The target is a DUF3575 domain-containing protein from Cytophagales.

Target sequence: MGKILFVIGLFTFYLSASAQDDTDEHEKGFAYGLEQDFLPYLANGYFGAAWVGRKHLRVRVLGARVKRPEFITPNGFVNNRVSAYAVLCDYYLKPGWVGWWAGAGLVYWDSSVQKTLTGNTANYSNTLLNGSVGYQLRFYKKFYLSPWAGLNLRVGGAKTVIVDGDSFTTPVLNPEASLKVGWYFTRSH

Starting minibinder: PSPDEKRRIALELFVAASVLTMAVIGIREKKEDDDGDDDEEAEELAASLLEKAIELLIQSAEILSQ

Here is the predicted structure of the unmutated complex.
Amino acid sequence: MGKILFVIGLFTFYLSASAQDDTDEHEKGFAYGLEQDFLPYLANGYFGAAWVGRKHLRVRVLGARVKRPEFITPNGFVNNRVSAYAVLCDYYLKPGWVGWWAGAGLVYWDSSVQKTLTGNTANYSNTLLNGSVGYQLRFYKKFYLSPWAGLNLRVGGAKTVIVDGDSFTTPVLNPEASLKVGWYFTRSH
Amino acid sequence: PSPDEKRRIALELFVAASVLTMAVIGIREKKEDDDGDDDEEAEELAASLLEKAIELLIQSAEILSQ
Repeated sequence: MGKILFVIGLFTFYLSASAQDDTDEHEKGFAYGLEQDFLPYLANGYFGAAWVGRKHLRVRVLGARVKRPEFITPNGFVNNRVSAYAVLCDYYLKPGWVGWWAGAGLVYWDSSVQKTLTGNTANYSNTLLNGSVGYQLRFYKKFYLSPWAGLNLRVGGAKTVIVDGDSFTTPVLNPEASLKVGWYFTRSH
Repeated sequence: PSPDEKRRIALELFVAASVLTMAVIGIREKKEDDDGDDDEEAEELAASLLEKAIELLIQSAEILSQ
């Protein structure tokens, strides 16, 4: 179960981090990280990300799956599920992977939705541009907690989804906010 | 508790942790703006709030795993 793996992952990272030394200079080498987002797990989904960075820049790749809340699912439709994949480039105002960051990138949503009356489903996809900001707090050596907010702008893919003659328009603007938790390490070059 | 009740409790803990995390950011950003040699109490508060936020997140994850 994804929930069990998430908890085991947190405990494993906690035990591993207890032995780490916090003496390196982050601005000289590459950093590598693994990252989770808490909110998808609350929405019957999962999240995973990995990143590499140097100096002020971070490049992240991520995958997630969520069930969209009912209040943003169009009337007459249910079970709107999204698998998301993204590549993001983030800029930190200060070196050291702490503090404010802003990011931008490309997002791909592979979605499905079900017509309530008939039970029939349709698949559709979108390409989106993401802009996001967040703040990275380091705790216990090189673990971090990062509240963040972002906006996804639909720039491609399905504008109208049709299931059994009924339709809805996919949203152009898609705000999001959550907490990310992660762990990273650095290496001299 | 039912799966829906567990999810709601986990969400409440997540929201509380988020609020505490925002407070930590506010305290630490104000300290950086000041010349604050006198802000030892503020940093102690920020550290305490961050520890509490992490505890709430661990509790939320534990409930989700049940």

Every statement about binding here is inferred from predicted structures, and nothing has been measured.

## Round 1: R28V

R28V, in the binder's first helix, gives a large predicted loss against the starting design, which remains the reference, the best design so far. R28 only grazes target L137, yet with valine the binder cannot be placed reliably. So light a contact does not explain the result.

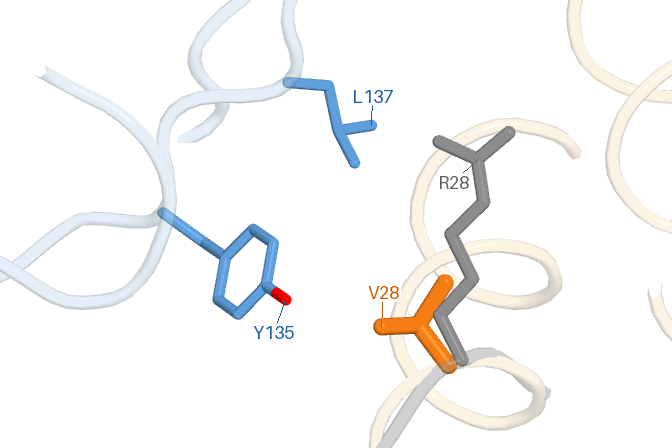
R28V overlaid on the reference pose, with the old side chain gray, the new one orange, and target Y135 and L137 blue. Here and below, any dashes link polar atoms that lie close in one sampled model; the text counts only contacts that most of the models share.

## Round 2: R28Y

Putting an aromatic ring at the same position, R28Y, also brings a large predicted loss. Again no dependable binding pose emerges. Both changes remove a flexible, positively charged side chain, but R28 forms no salt bridge with the target to account for this sensitivity.

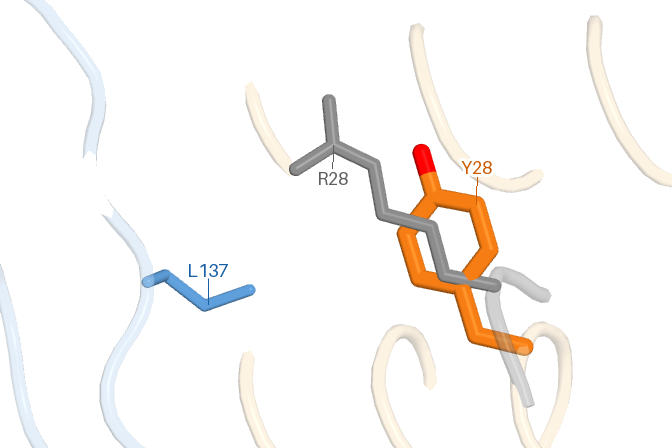
R28Y beside target L137.

## Round 3: R28Y, E51M, S65A

R28Y returns with E51M and S65A in helix 2, and the result is a predicted loss. Binder Y28 now rests against target L137, position 51 has no lasting contact either way, and A65 gives up the serine's contact with target V7. The binder shifts, and its T21 leaves target L145. Tyrosine can therefore be accommodated at 28, although this combination does not replace the reference.

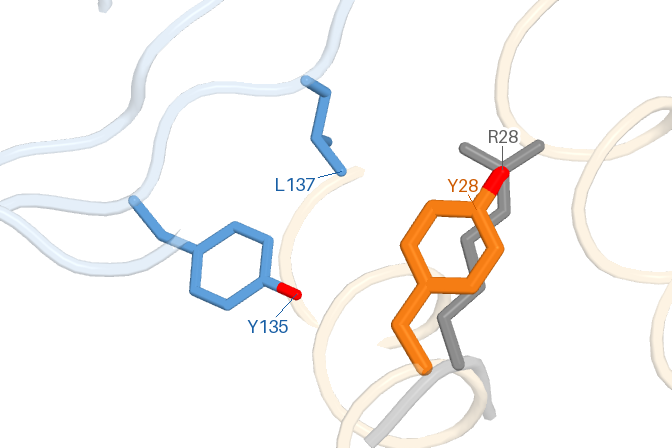
R28Y with target Y135 and L137.

## Round 4: L11F, S65A

A predicted gain follows from pairing L11F in helix 1 with S65A, and both enter the reference. Binder L11 brushes target L42, while the larger phenylalanine lightly reaches L39 too. Binder position 65 trades its contact with target V7 for a glancing one with K3. Wider cover of the two leucines may help, but the contacts are faint and neither change is tested alone.

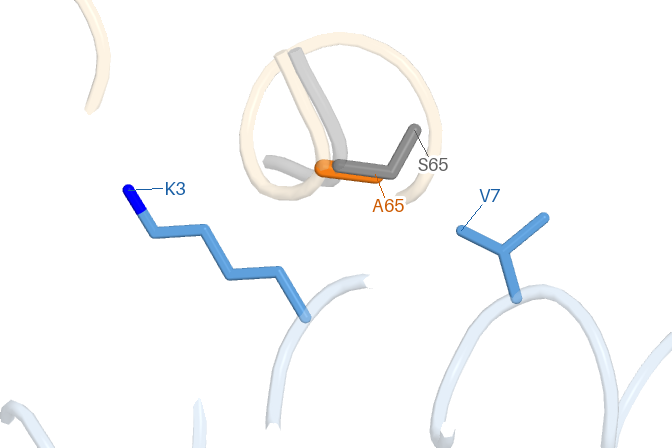
S65A with target K3 and V7.

## Round 5: L13F, S60M, A61L

L13F in helix 1, with S60M and A61L in helix 2, yields a predicted gain, and all three are carried forward. Binder position 13 has no stable contact before or after. Where S60 only skims target L42, M60 settles against F38 and L42. Binder A61 has no firm partner in the reference, whereas L61 meets target F6, L10 and F38.

The longer nonpolar side chains plausibly bury more of the hydrophobic surface around target F38, outweighing the contact lost between binder L64 and target L42. The credit belongs to the set.

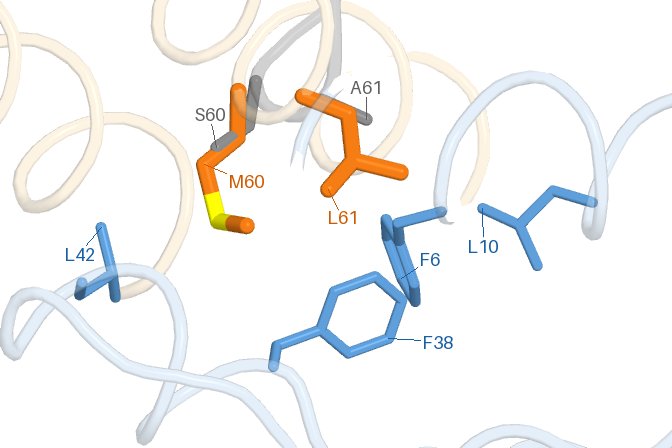
A61L and S60M among target F6, L10, F38 and L42.

## Round 6: A46M

A46M in helix 2 leaves predicted binding essentially unchanged, so the reference stands. Neither alanine nor methionine engages the target consistently. Elsewhere, binder R7 gains a hydrogen bond to target N44 and binder L50 closes onto target F139, showing that added contacts need not improve a design.

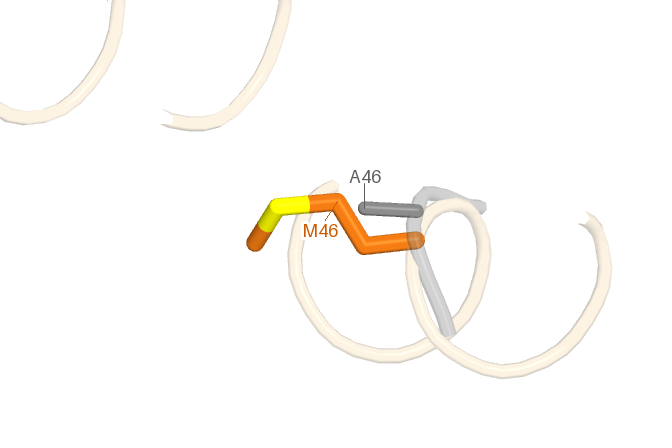
A46M, with no target residue near enough to draw.

## Round 7: I25F

With I25F in helix 1 comes a large predicted loss. Binder I25 nestles among target Y135, L137 and P147, and the phenylalanine variant has no trustworthy pose. Both residues are hydrophobic, so shape is the likely issue: a broad, rigid ring may not fit where a compact branched chain does.

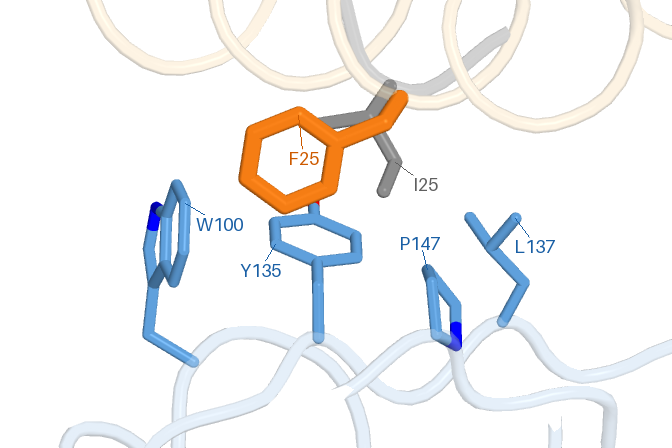
I25F superimposed on the reference pose, with target W100, Y135, L137 and P147.

## Round 8: L50M

L50M in helix 2 produces a large predicted loss. Binder L50 lies loosely against target L137, R138, F139 and L145, and with methionine the binder's placement becomes uncertain. These light contacts offer no clear reason why such a conservative change costs so much.

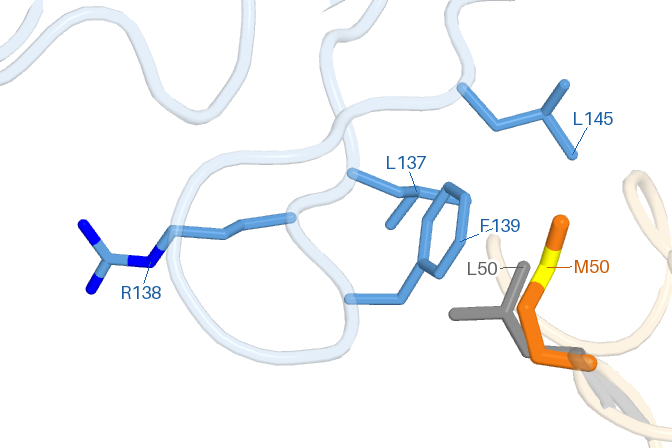
L50M laid over the reference pose, near target L137, R138, F139 and L145.

## Round 9: L50M, M60F

Combining L50M with M60F, farther along helix 2, again means a large predicted loss. No reliable complex is modelled, so we cannot see whether F60 could take over the methionine's contacts with target F38 and L42. Because L50M alone is already so costly, this round says little about phenylalanine at 60.

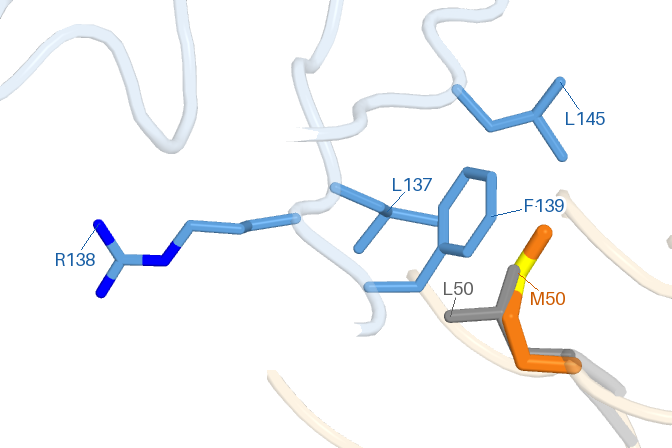
L50M from the double variant, overlaid on the reference pose with target L137, R138, F139 and L145.

## Round 10: T21I

The helix 1 change T21I leads to a large predicted loss. Binder T21 sits against target L145, P147 and L179, all in strands, and the variant finds no convincing pose. Isoleucine matches these nonpolar neighbours chemically, but it is larger and lacks the hydroxyl. The space may simply be too tight for it.

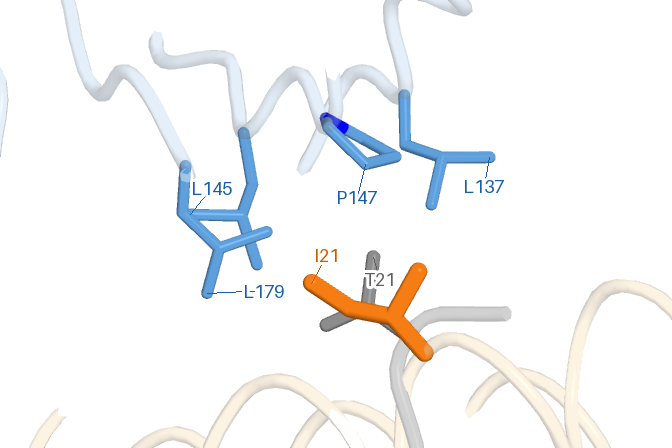
T21I placed on the reference pose, with target L137, L145, P147 and L179.

## Round 11: A17L, L61K

Together, A17L in helix 1 and L61K in helix 2 cause a large predicted loss. In the reference, binder A17 just reaches target L179, and binder L61 lies against target F6, L10 and F38. The variant cannot be positioned with confidence. Leucine may crowd the interface, or lysine may bring a charge into nonpolar surroundings, and the two effects cannot be separated.

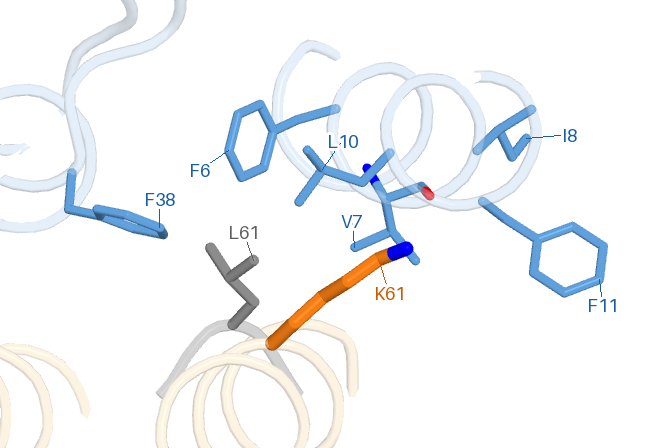
L61K overlaid on the reference pose, amid target F6, V7, I8, L10, F11 and F38.

## Round 12: S18L, R28I

S18L and R28I, both in helix 1, bring neither a predicted gain nor a loss, and are not kept. Binder L18 contacts target L179 just as serine does. At binder position 28, light contact with target L137 and R138 becomes light contact with Y135 and L137. Arginine is thus dispensable in this setting, although S18L and the newer reference both complicate comparison with rounds 1 and 2.

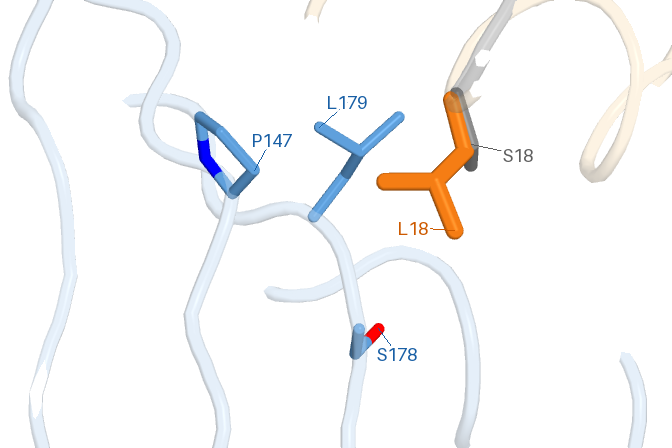
S18L with target P147, S178 and L179.

## Round 13: F14Y, L61E

A large predicted loss accompanies F14Y in helix 1 and L61E in helix 2. Binder F14 lies among target F38, L42, S178 and L179. Tyrosine stays in that site, adds target L39, and hydrogen bonds to S178 and the backbone of L179. Binder E61 keeps target F38 but loses F6 and L10. Elsewhere, binder L50 firms up against target L137, while binder T21 leaves target L145.

Burying a hydroxyl or carboxylate means stripping away water, and the new hydrogen bonds may not repay that cost. Either change could be responsible.

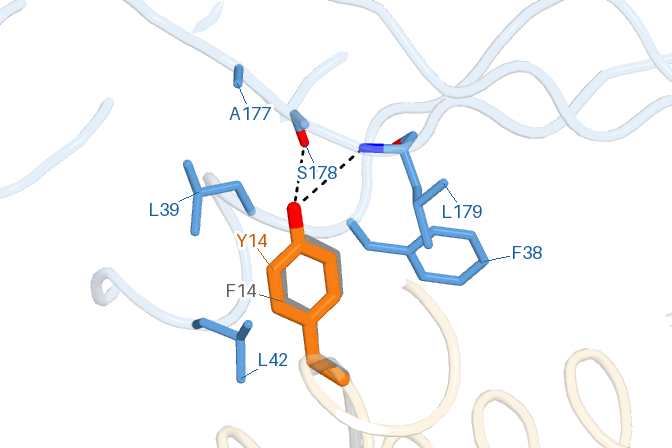
F14Y surrounded by target F38, L39, L42, A177, S178 and L179.

## Round 14: A10G

A10G in helix 1 delivers a predicted gain and joins the reference. Alanine and glycine both merely graze target L42, but binder L64 regains its contact with that leucine. Glycine usually destabilizes a helix, yet here removing a methyl group may let the binder settle more snugly around target L42.

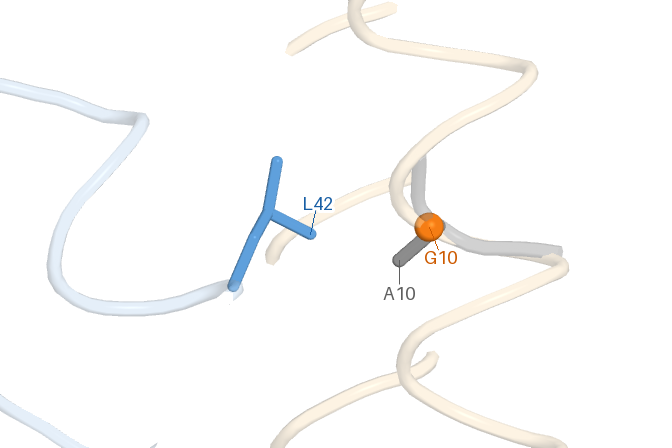
A10G next to target L42.

## Round 15: F14V, L61A, L64Y

F14V in helix 1, plus L61A and L64Y in helix 2, amounts to a large predicted loss. In the current reference, binder F14 spans target F38, L39, L42, S178 and L179, of which valine retains only F38. Binder A61 no longer holds target F38, and binder Y64 keeps target Y41 but drops L42.

Binder F11 and M22 pick up target L39 and P147 respectively, while binder R7 and T21 lose target N44 and L179. Thinner cover of the patch around target F38 and L42 is a reasonable explanation, though no single change can be blamed.

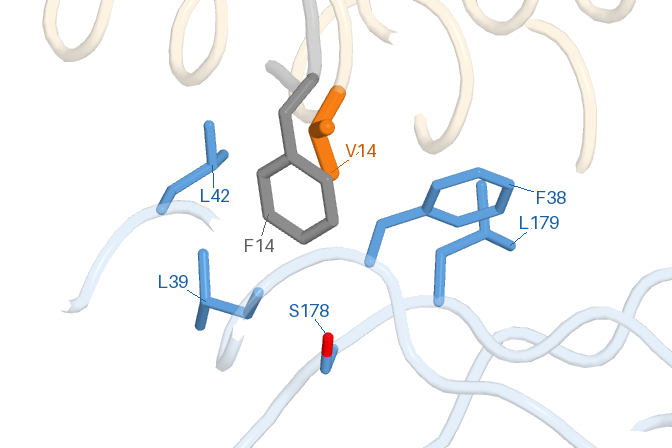
F14V with target F38, L39, L42, S178 and L179.

## Round 16: A47M, L50A

For A47M and L50A, both in helix 2, the outcome is a predicted loss, and the reference is retained. Binder M47 reaches target F139 and Y140, where alanine has no regular contact. Binder A50 rests on target F139 alone, replacing leucine's broader, lighter touch.

Binder F11 and M22 gain target L42 and P147 respectively, and binder R28 hydrogen bonds to the backbone of target R138. However, binder R7 loses target L42 and N44, and binder L57 loses target L145. The contacts surrendered may matter more than those acquired.

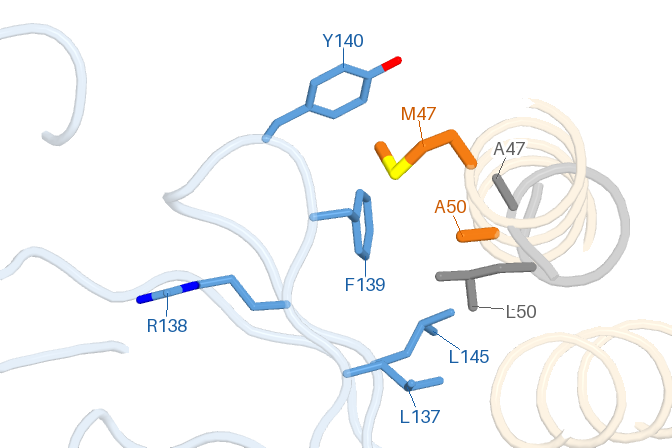
L50A and A47M with target L137, R138, F139, Y140 and L145.

## What the predictions favor

The best design is the round 14 reference, carrying A10G, L11F, L13F, S60M, A61L and S65A. It shows a large predicted gain over the start, with a confidently modelled interface.

Final sequence: PSPDEKRRIGFEFFVAASVLTMAVIGIREKKEDDDGDDDEEAEELAASLLEKAIELLIQMLEILAQ

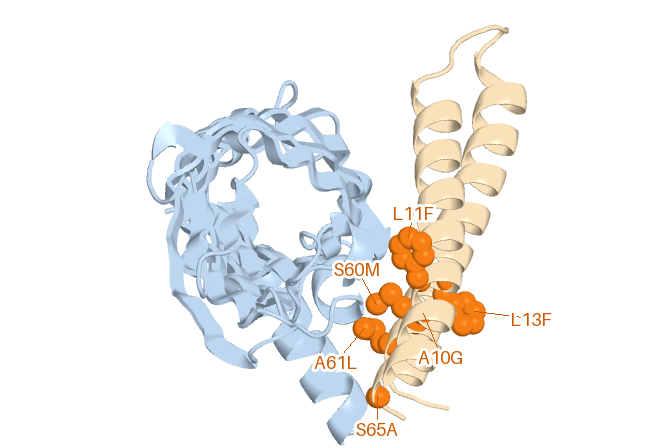
The final complex, with the target pale blue, the binder pale orange, and side chains that differ from the start as orange spheres.

The predictions favor a mostly hydrophobic face built from two helices. Binder F14 bridges the target's helical F38, L39 and L42 and its strand residues S178 and L179. Sizeable aliphatic side chains at binder M60, L61 and L64 collectively cover target F38, Y41 and L42, while binder L57 links target F38 to L145 and L179. Near target L42, glycine is preferred to alanine at binder position 10.

Along the target's strands, modest size appears to suit best: binder T21 against L145, P147 and L179, binder V24 and I25 around L137, and binder I54 on F139. Longer polar residues complete the interface, with binder R7 lying against target L42 and N44, and binder E29 hydrogen bonding to target Y135.

The predictions disfavor the bulkier T21I and I25F, as well as L50M and lone changes of R28 to valine or tyrosine. On the weaker evidence of combined changes, they also favor keeping phenylalanine at binder position 14 and avoiding a charged or very small side chain at 61.